# Nanobody variants against an Enterococcus HTH marR-type domain-containing protein

Target, HTH marR-type domain-containing protein from Enterococcus: MTEDIGMLIKQLYDAKEKRANEQLKSFDLTFSQFRILIYLHEQLEPTSMKAVEREFSLTQQTVAGLVKRLESKGFLYTKESPTDKRAKEIRLTEKGEASYQEAAGAYYQAQTSLTKGLSAAEEMELQRMLKILLNNMSSVVE

Starting binder, a nanobody, numbered sequentially along the chain: EVQLVESGGGVVQPGGSLRLSCVASRIDFRLKSMAWYRQTPGNQRDWLATIFRTGTAQYADSVKGRFTVSRDNAKNTVYLQMNSLRPEDTALYYCRDEFRGYWGQGTLVTVSS

In silico complex, binder last:
């Protein structure tokens, strides 16, 4: 039986998510929540709900749920935008920043195990091929 | 495209010190967390330290107290100060843009008596 590339990608993502969830459990975080903390940490300015939706290709409902859970844990806060009272800005709290930093090393170390057994050249070639696949699924046909 | 260039590697005796540099181009260095990793042949790359955009640093237990990471945002450069070096620190050392996953070419550190 030959598994197709799409099924392998799904299986790989599910395994990676499961491993990340296990790693992040002691930090009171899920993989989905940690991805948001990474993104917010990299922003100098407050971020909108819409920006998170676009960054992660997630629905408004999904993002609202994730943000609400993170806010209830004290990891981020929302407030009304000073330039658009109908928009909410999102920013890490001191607790959220500290939690991200405590978890980051273990998380990033675990990510390198994904390519264990590959040479540097093989890893670069794999990255190139995966970018081609991503472009195929999101790009304009020529 | 992001380019990361490590330098400062060399041969040093046990107990010695080296300072590695990583110069980044084509990124807004102020906005990025940067990290140091090392690799021996046949093994995965091991995380050593991360310096966050805020200047705060985190270290792997194996190097904590011996290695110090720092950054100079004006020069787009991250440094790794390595003290009390041991033979097991012999490896190819890489810097990394953690968010985008870019790697440098590596700089070789050899610790031998």
């Amino acid at each position: 039986m030959t598994e197709d590339i799409g099924m392998l990608i799904k299986q790989l993502y599910d395994a990676k998510e499961k491993r990340a969830n296990e790693q992040l459990k002691s930090f009171d975080l899920t993989f989905s929540q940690f991805r948001i903390l990474i993104y917010l940490h990299e922003q100098l300015e407050p971020t909108s709900m819409k920006a998170v939706e676009r960054e992660f290709s997630l629905t408004q409902q999904t993002v609202a749920g994730l943000v609400k859970r993170l806010e209830s844990k004290g990891f981020l806060y929302t407030k009304e935008s000073p330039t658009d009272k109908r928009a909410k800005e999102i920013r890490l709290t001191e607790k959220g920043e500290a939690s991200y930093q405590e978890a980051a090393g273990a998380y990033y170390q675990a990510q390198t195990s994904l390519t264990k057994g590959l040479s540097a050249a093989e890893e670069m070639e794999l990255q190139r091929m995966l970018k081609i696949l991503l472009n195929n699924m999101s790009s304009v046909v020529e | 495209e992001v380019q990361l260039v490590e330098s400062g590697g060399g041969v040093v005796q046990p107990g010695g010190s080296l300072r590695l540099s990583c110069v980044a181009s084509r990124i807004d260095f102020r906005l990025k967390s940067m990290a140091w990793y090392r690799q021996t042949p046949g093994n995965q790359r091991d995380w050593l330290a991360t310096i966050f955009r805020t200047g705060t640093a985190q270290y792997a237990d194996s190097v904590k107290g011996r290695f110090t990471v720092s950054r100079d945002n004006a020069k787009n450069t991250v440094y790794l100060q390595m003290n009390s070096l041991r033979p097991e620190d012999t490896a190819l050392y890489y810097c990394r843009d953690e968010f985008r996953g870019y790697w440098g070419q590596g700089t070789l550190v050899t610790v031998s008596s």

Structures and binding outcomes alike are computed here, not measured, so each should be read as a prediction.

## CDR3 position 99 and the CDR2 loop

Introduced into the reference, here the starting binder, F99R is predicted to produce no net change in binding to the target. Position 99 sits in CDR3, one of the nanobody's three binding loops. The binder's Phe99 rests against the target's Ile38 and Glu42. Arg99 gives up Ile38 but stays against Glu42 and forms salt bridges with the target's Glu42 and Glu55. Elsewhere, the binder's Ser33 loses its hydrogen bond to Glu42. The likely reading is a trade, with charge pairing gained and greasy contact lost. The reference is unchanged.

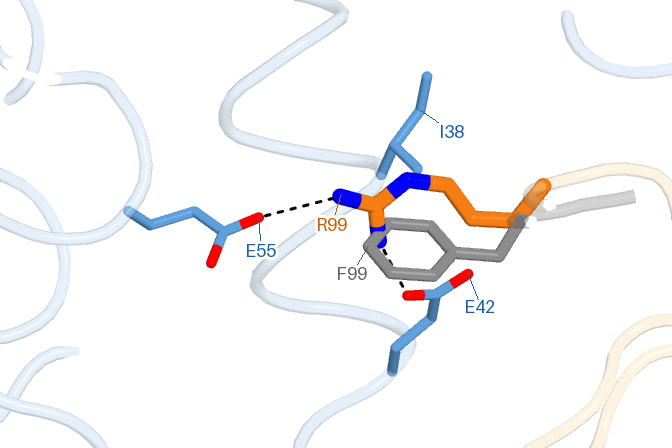
Close-up of F99R, with the old side chain gray, the new one orange and the target's Ile38, Glu42 and Glu55 blue. These views use one predicted model apiece and draw its polar contacts as dashes; only those that persist from model to model count as bonds in the text.

Against the target, the R53W variant is predicted to perform far worse than the reference. Position 53 is in CDR2. The Arg53 side chain hydrogen-bonds to the backbone of the target's His41 and Gln43 and also lies against His41. With Trp53, the model finds no placement it can trust, so there are no new contacts to compare. Tryptophan is bulky and carries no positive charge, and its size may be hard to fit here. Arg53 stays in the reference.

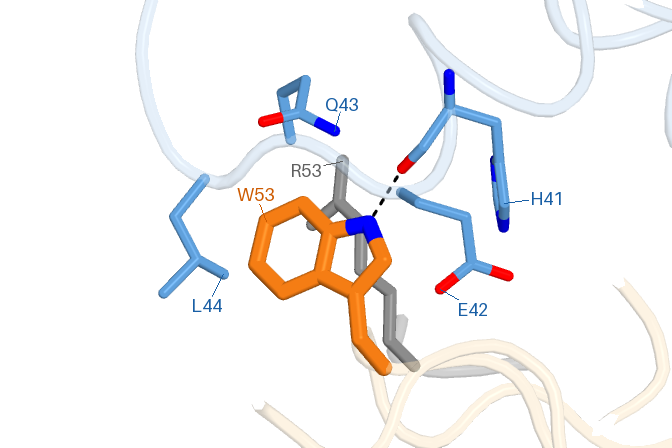
Close-up of R53W beside the target's His41, Glu42, Gln43 and Leu44.

The binder is altered by F52N, and its predicted grip on the target is thereby loosened by a large margin. Phe52, also in CDR2, covers the target's His41, Tyr100, Gln101 and Ala104. Asn52 leaves the modelled complex without a dependable arrangement. Asparagine is smaller and polar, so it probably cannot replace the broad aromatic surface that phenylalanine offers these residues. The reference keeps Phe52.

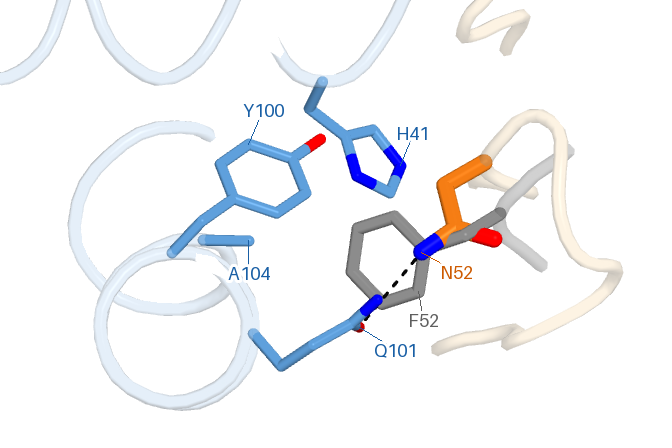
Close-up of F52N beside the target's His41, Tyr100, Gln101 and Ala104.

## CDR1 and CDR2 around His41 and Glu42

Quick pass on K32R, S33Y and R53D together: the set seems to hurt binding badly, as predicted. In the reference, the binder's Lys32 in CDR1 only grazes the target's Glu42, while Ser33 hydrogen-bonds to His41 and Glu42. Arg53 holds the backbone of His41 and Gln43. None of the three replacements has a reliable modelled position. Tyrosine is much larger than serine, so crowding at position 33 may contribute, but the variant does not separate the substitutions. None is carried forward.

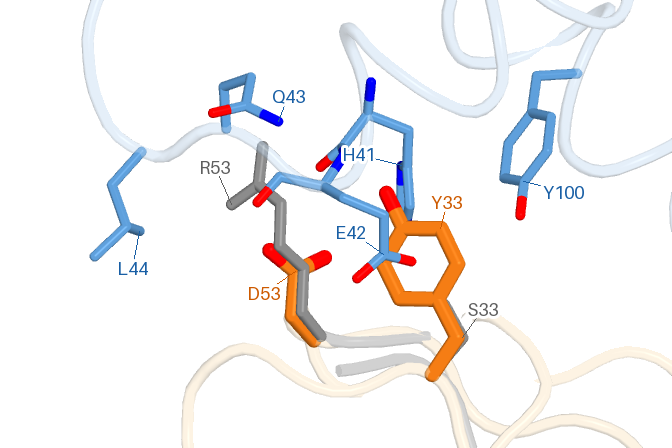
Close-up of S33Y and R53D, with the variant laid onto the earlier design's pose, beside the target's His41, Glu42, Gln43, Leu44 and Tyr100.

What L31A, R53G and F99R produce together, where the target is concerned, is tighter predicted binding. The binder's Leu31, in CDR1, touches the target's Leu44; Ala31 touches both Leu44 and Glu42. Gly53 loses arginine's side-chain bonds but makes a hydrogen bond from its own backbone to His41. Arg99 forms salt bridges with Glu42 and Glu55 and lies against Ile38, Tyr39 and Glu42.

Around them, Ser33 exchanges its bond to Glu42 for one to Tyr100, and Arg100 gains a salt bridge with Glu42 and a backbone hydrogen bond to the target's Gln127. Added positive charge beside acidic residues probably helps. Still, F99R alone is predicted neutral, so the gain seems to depend on the other substitutions or on the combination. All three enter the reference.

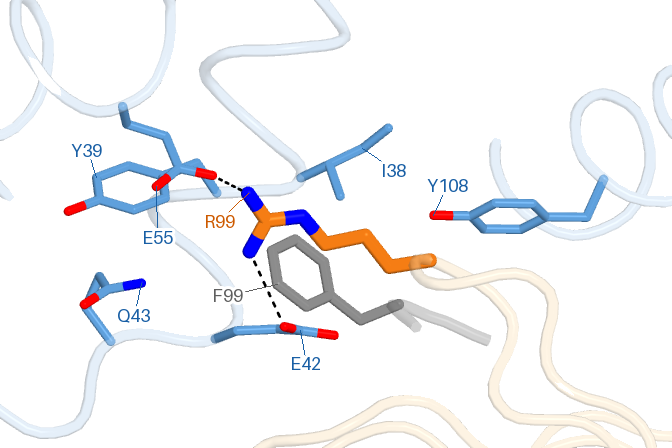
Close-up of F99R in this variant, beside the target's Ile38, Tyr39, Glu42, Gln43, Glu55 and Tyr108.

F52L, T56R and E98Q, applied together to this binder, yield a far looser predicted binder of the target. In the reference, Phe52 covers His41, Tyr100, Gln101 and Ala104, Thr56 in CDR2 hydrogen-bonds to Gln101, and Glu98 in CDR3 sits against Tyr108. None of these contacts can be traced in the variant, because its modelled pose is unreliable. Losing the aromatic ring at position 52 is a plausible contributor, though the shares of the three substitutions remain unknown. The reference stands.

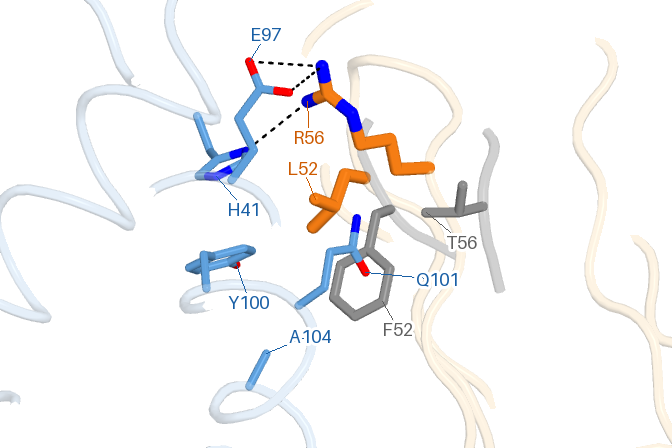
Close-up of F52L and T56R beside the target's His41, Glu97, Tyr100, Gln101 and Ala104.

Introduced together into the reference, A31L and F52D are predicted to produce a large loss in binding to the target. A31L restores the starting residue at position 31, where the binder's Ala31 touches Glu42 and Leu44. F52D replaces the ring over His41, Tyr100, Gln101 and Ala104 with a short acidic side chain. Neither new residue settles into a credible position. Aspartate offers little nonpolar surface, which probably suits this patch poorly, but the effect of A31L cannot be read separately. Ala31 and Phe52 remain.

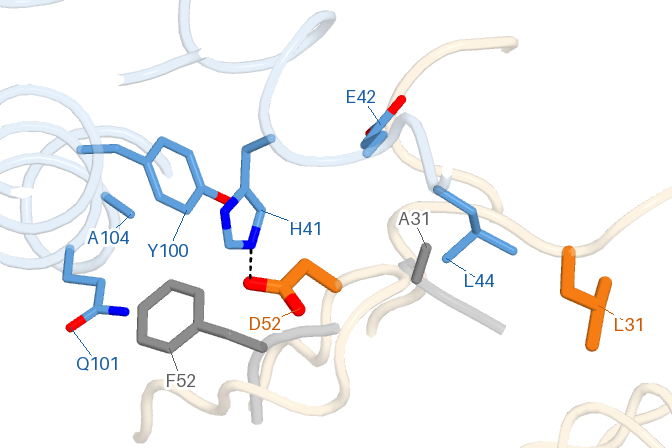
Close-up of F52D and A31L beside the target's His41, Glu42, Leu44, Tyr100, Gln101 and Ala104.

## CDR3 position 100 and CDR1 position 29

Against the target, the R100F variant is predicted to perform worse than the reference. The binder's Arg100, in CDR3, has a salt bridge with Glu42 and a backbone hydrogen bond to Gln127. Phe100 keeps the backbone bond but, being uncharged, cannot form the salt bridge. The disturbance reaches further: Ser33 loses its bond to Tyr100, and Arg99 moves off Ile38 and Tyr39. The missing charge opposite Glu42 is the simplest likely cause. Arg100 is retained.

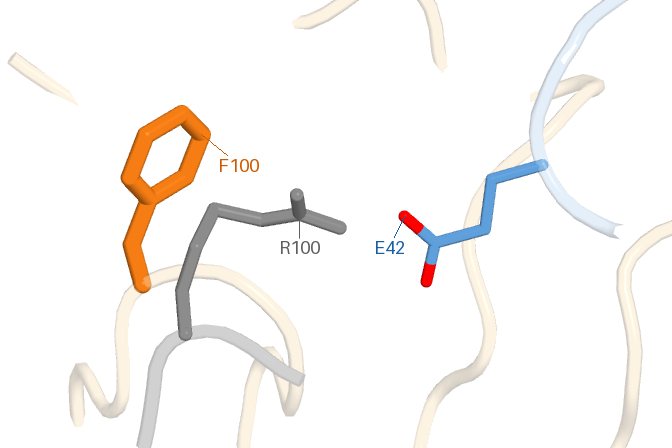
Close-up of R100F beside the target's Glu42.

The binder is altered by F29I, and its predicted grip on the target is thereby tightened. Position 29 is in CDR1, but neither Phe29 nor Ile29 holds a steady contact with the target. Nearby in the sequence, the binder's Lys32 now lies against Glu42. Against that, Arg100 loses its backbone bond to Gln127, and Tyr102 loses its contact with Gln127 and its hydrogen bond to Lys131. These changes do not clearly account for the gain; an indirect effect on the shape of CDR1 is possible but not shown. Ile29 joins the reference.

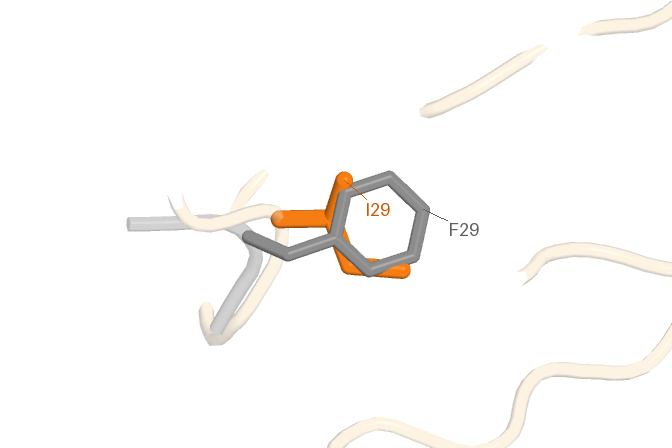
Close-up of F29I, with no target residue close enough to be drawn.

## CDR2 position 52 and CDR1 position 31

Quick pass on F52L: it seems to hurt binding, and the predicted loss is large. In this reference, Phe52 lies against the target's Tyr100, Gln101 and Ala104. Leu52 still reaches Tyr100 and Gln101 but no longer meets Ala104. The binder's Asp97 also moves away from the like-charged Glu42, a change that might be expected to help, yet the outcome remains poor. Here the substitution stands alone, so the loss belongs to it: leucine is greasy but lacks the aromatic ring and is smaller. Phe52 stays.

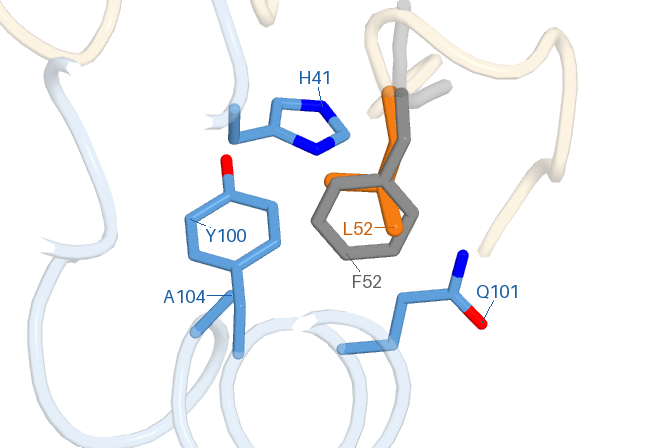
Close-up of F52L beside the target's His41, Tyr100, Gln101 and Ala104.

What A31G and F52L produce together, where the target is concerned, is weaker predicted binding. Gly31 has only passing contact with His41, Glu42 and Leu44, whereas Ala31 rests against Glu42 and Leu44. Leu52 again misses Ala104. The rest of CDR2 suffers too, as Thr54 loses its contact with Glu97 and its hydrogen bond to Gln101, and Thr56 loses its own bond to Gln101. The smaller, nonaromatic residue at position 52 probably contributes again. The drop is less severe than for F52L alone, which the contacts do not explain. Neither substitution is kept.

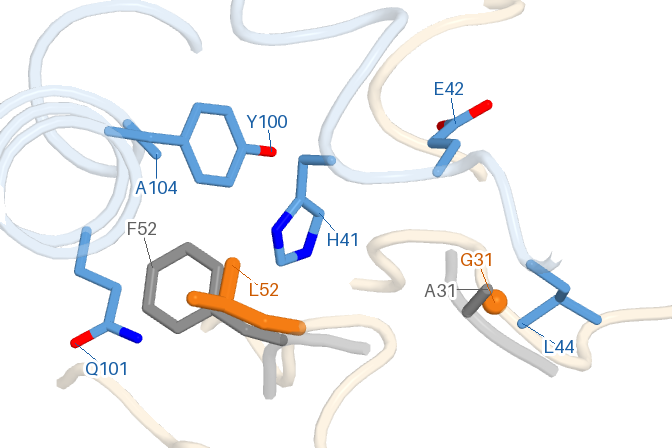
Close-up of F52L and A31G beside the target's His41, Glu42, Leu44, Tyr100, Gln101 and Ala104.

## CDR1 and CDR3 near Leu44 and Glu42

R30H and Y102M, applied together to this binder, yield a predicted binder of the target roughly equivalent to the reference. Arg30, in CDR1, lies against the target's Leu44, and His30 does the same. Tyr102, in CDR3, has only slight contact with Lys131, and Met102 has nothing steady. In the framework, Arg45 swaps a salt bridge with Glu123 for a backbone hydrogen bond to Gln109, and Tyr37 leaves Thr112. Phe52 regains His41. These gains and losses may offset one another. The reference is unchanged.

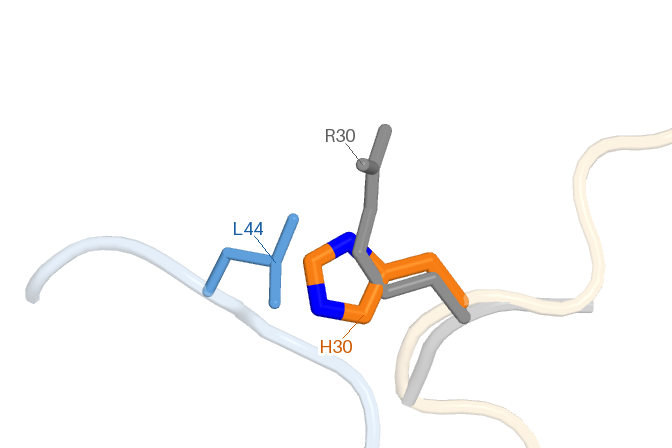
Close-up of R30H beside the target's Leu44.

Introduced together into the reference, K32Y, R99W and R100N are predicted to produce a large loss in binding to the target. Lys32 rests against Glu42, Arg99 pairs with Glu42 and Glu55 while touching Ile38 and Tyr39, and Arg100 also pairs with Glu42. The variant has no trustworthy modelled pose. Each substitution removes a positive charge from the neighborhood of acidic target residues, which probably matters, though no single one can be blamed. All three original residues stay.

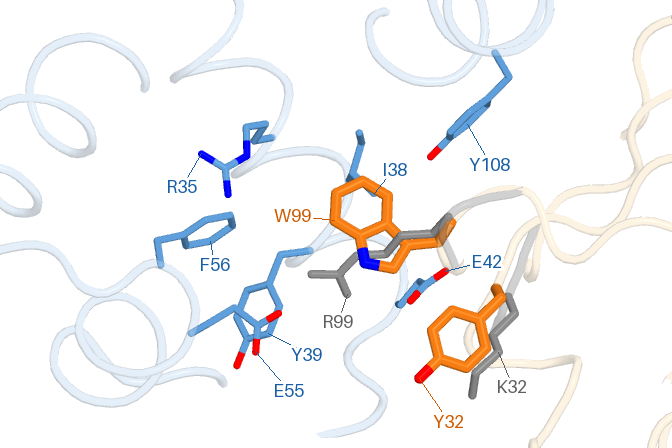
Close-up of R99W and K32Y, with the variant laid onto the earlier design's pose, beside the target's Arg35, Ile38, Tyr39, Glu42, Glu55, Phe56 and Tyr108.

## CDR1 and CDR2 around Tyr100 and Gln101

Against the target, the variant carrying S33P and G53R is predicted to perform worse than the reference. Ser33 hydrogen-bonds to Tyr100; Pro33 touches Tyr108 instead. Arg53 brings back a side-chain bond to the backbone of His41, along with contact against that residue, in place of glycine's backbone bond. Lys32 gains a salt bridge with Glu42, but Ala31 leaves Leu44 and Arg99 leaves Tyr39. Proline has no hydroxyl to replace serine's, a likely part of the loss, although G53R is not tested separately. Ser33 and Gly53 stay.

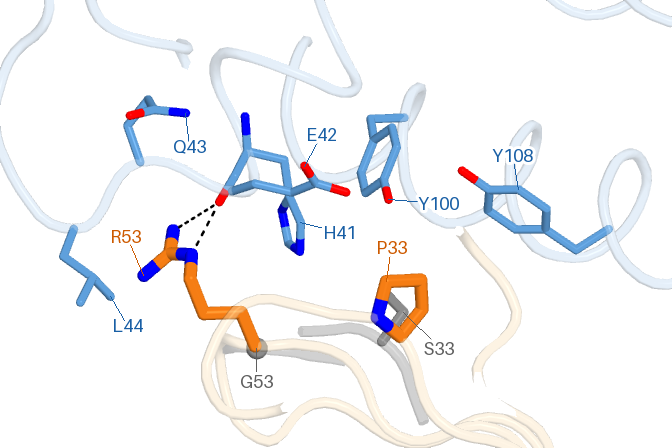
Close-up of G53R and S33P beside the target's His41, Glu42, Gln43, Leu44, Tyr100 and Tyr108.

The binder is altered by R30I and S33T together, and its predicted grip on the target is thereby tightened. Ile30 lies against Leu44, as Arg30 did, and Thr33 keeps serine's hydrogen bond to Tyr100. Phe52 regains contact with His41, and Asp97 no longer sits close to the like-charged Glu42. Thr56 trades its hydrogen bond to Gln101 for packing against the same residue. Ile30 probably suits greasy Leu44 better than a charged side chain, but the two substitutions are not separated. Both enter the reference.

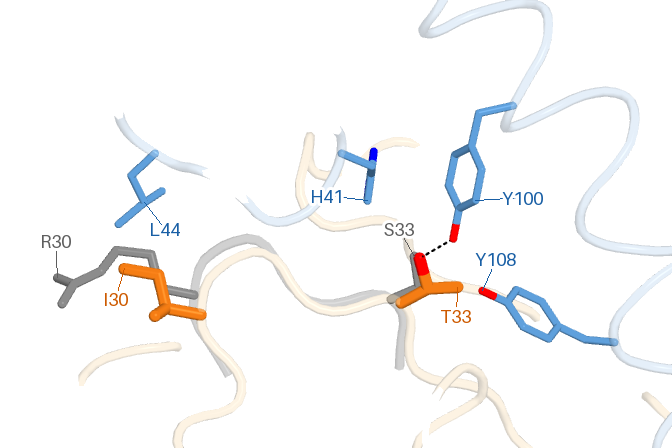
Close-up of S33T and R30I beside the target's His41, Leu44, Tyr100 and Tyr108.

Quick pass on T56F: it seems to hurt binding, according to the prediction. The binder's Thr56 rests against the target's Gln101, and Phe56 does too. The listed contacts therefore do not explain the loss. Phenylalanine's larger size and lack of a hydroxyl may count against it, but that remains a guess. Thr56 stays in the reference.

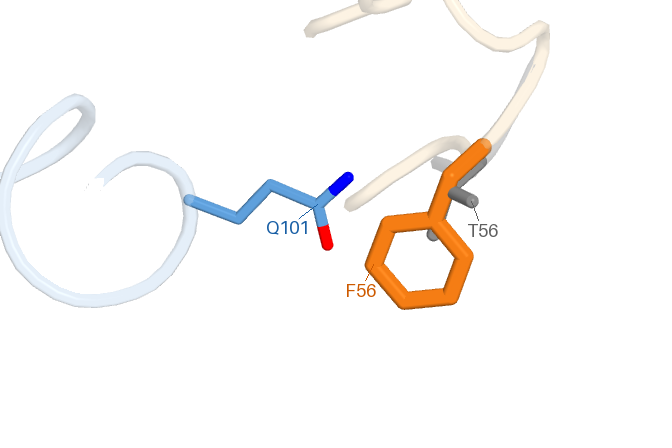
Close-up of T56F beside the target's Gln101.

## The complete interface

The overall best design is the variant completed by R30I and S33T. It carries F29I, R30I, L31A, S33T, R53G and F99R, and is predicted to bind far better than the starting binder.

Final binder: EVQLVESGGGVVQPGGSLRLSCVASRIDIIAKTMAWYRQTPGNQRDWLATIFGTGTAQYADSVKGRFTVSRDNAKNTVYLQMNSLRPEDTALYYCRDERRGYWGQGTLVTVSS

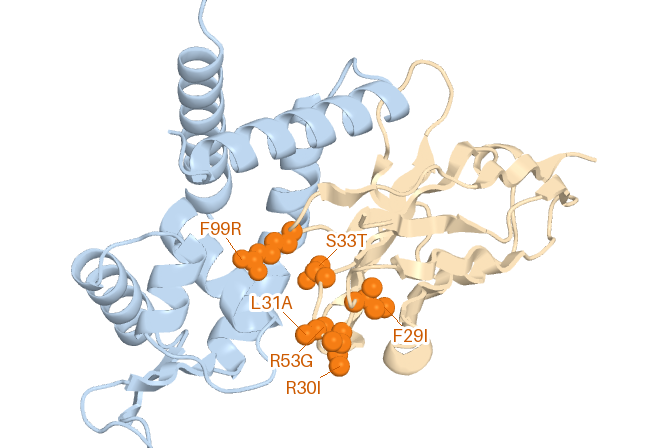
The whole final complex, with the target pale blue, the binder pale orange and the side chains that differ from the start shown as orange spheres.

## What this target wants from a binder

The predictions favor a phenylalanine at binder position 52, facing the target's His41, Tyr100, Gln101 and Ala104. Leucine alone costs a great deal, as does asparagine, and aspartate fails in company. A large aromatic side chain is the safest choice; small, polar or acidic ones are best avoided.

Around the target's Glu42 and Glu55, the predictions favor positive charge. Arg100 has the clearest support, since R100F alone is worse. Arg99 belongs to the best design, but F99R alone is neutral, so its value appears to depend on context.

In CDR1, position 33 seems to want a small side chain with a hydroxyl, able to bond to Tyr100; proline and tyrosine both appear in weaker variants, though never alone. Position 30 can be greasy against Leu44, with the benefit of isoleucine still tied to S33T. Alanine works at position 31, but its own contribution is unresolved. Isoleucine at 29 helps without touching the target.

In CDR2, bulky tryptophan at position 53 is best avoided. Glycine is accepted there, although its separate effect is unknown. Threonine suits position 56 better than phenylalanine. The framework residues Tyr37, Arg45, Trp47 and Trp103 complete the modelled interface, but no variant changes them directly, so their importance remains open.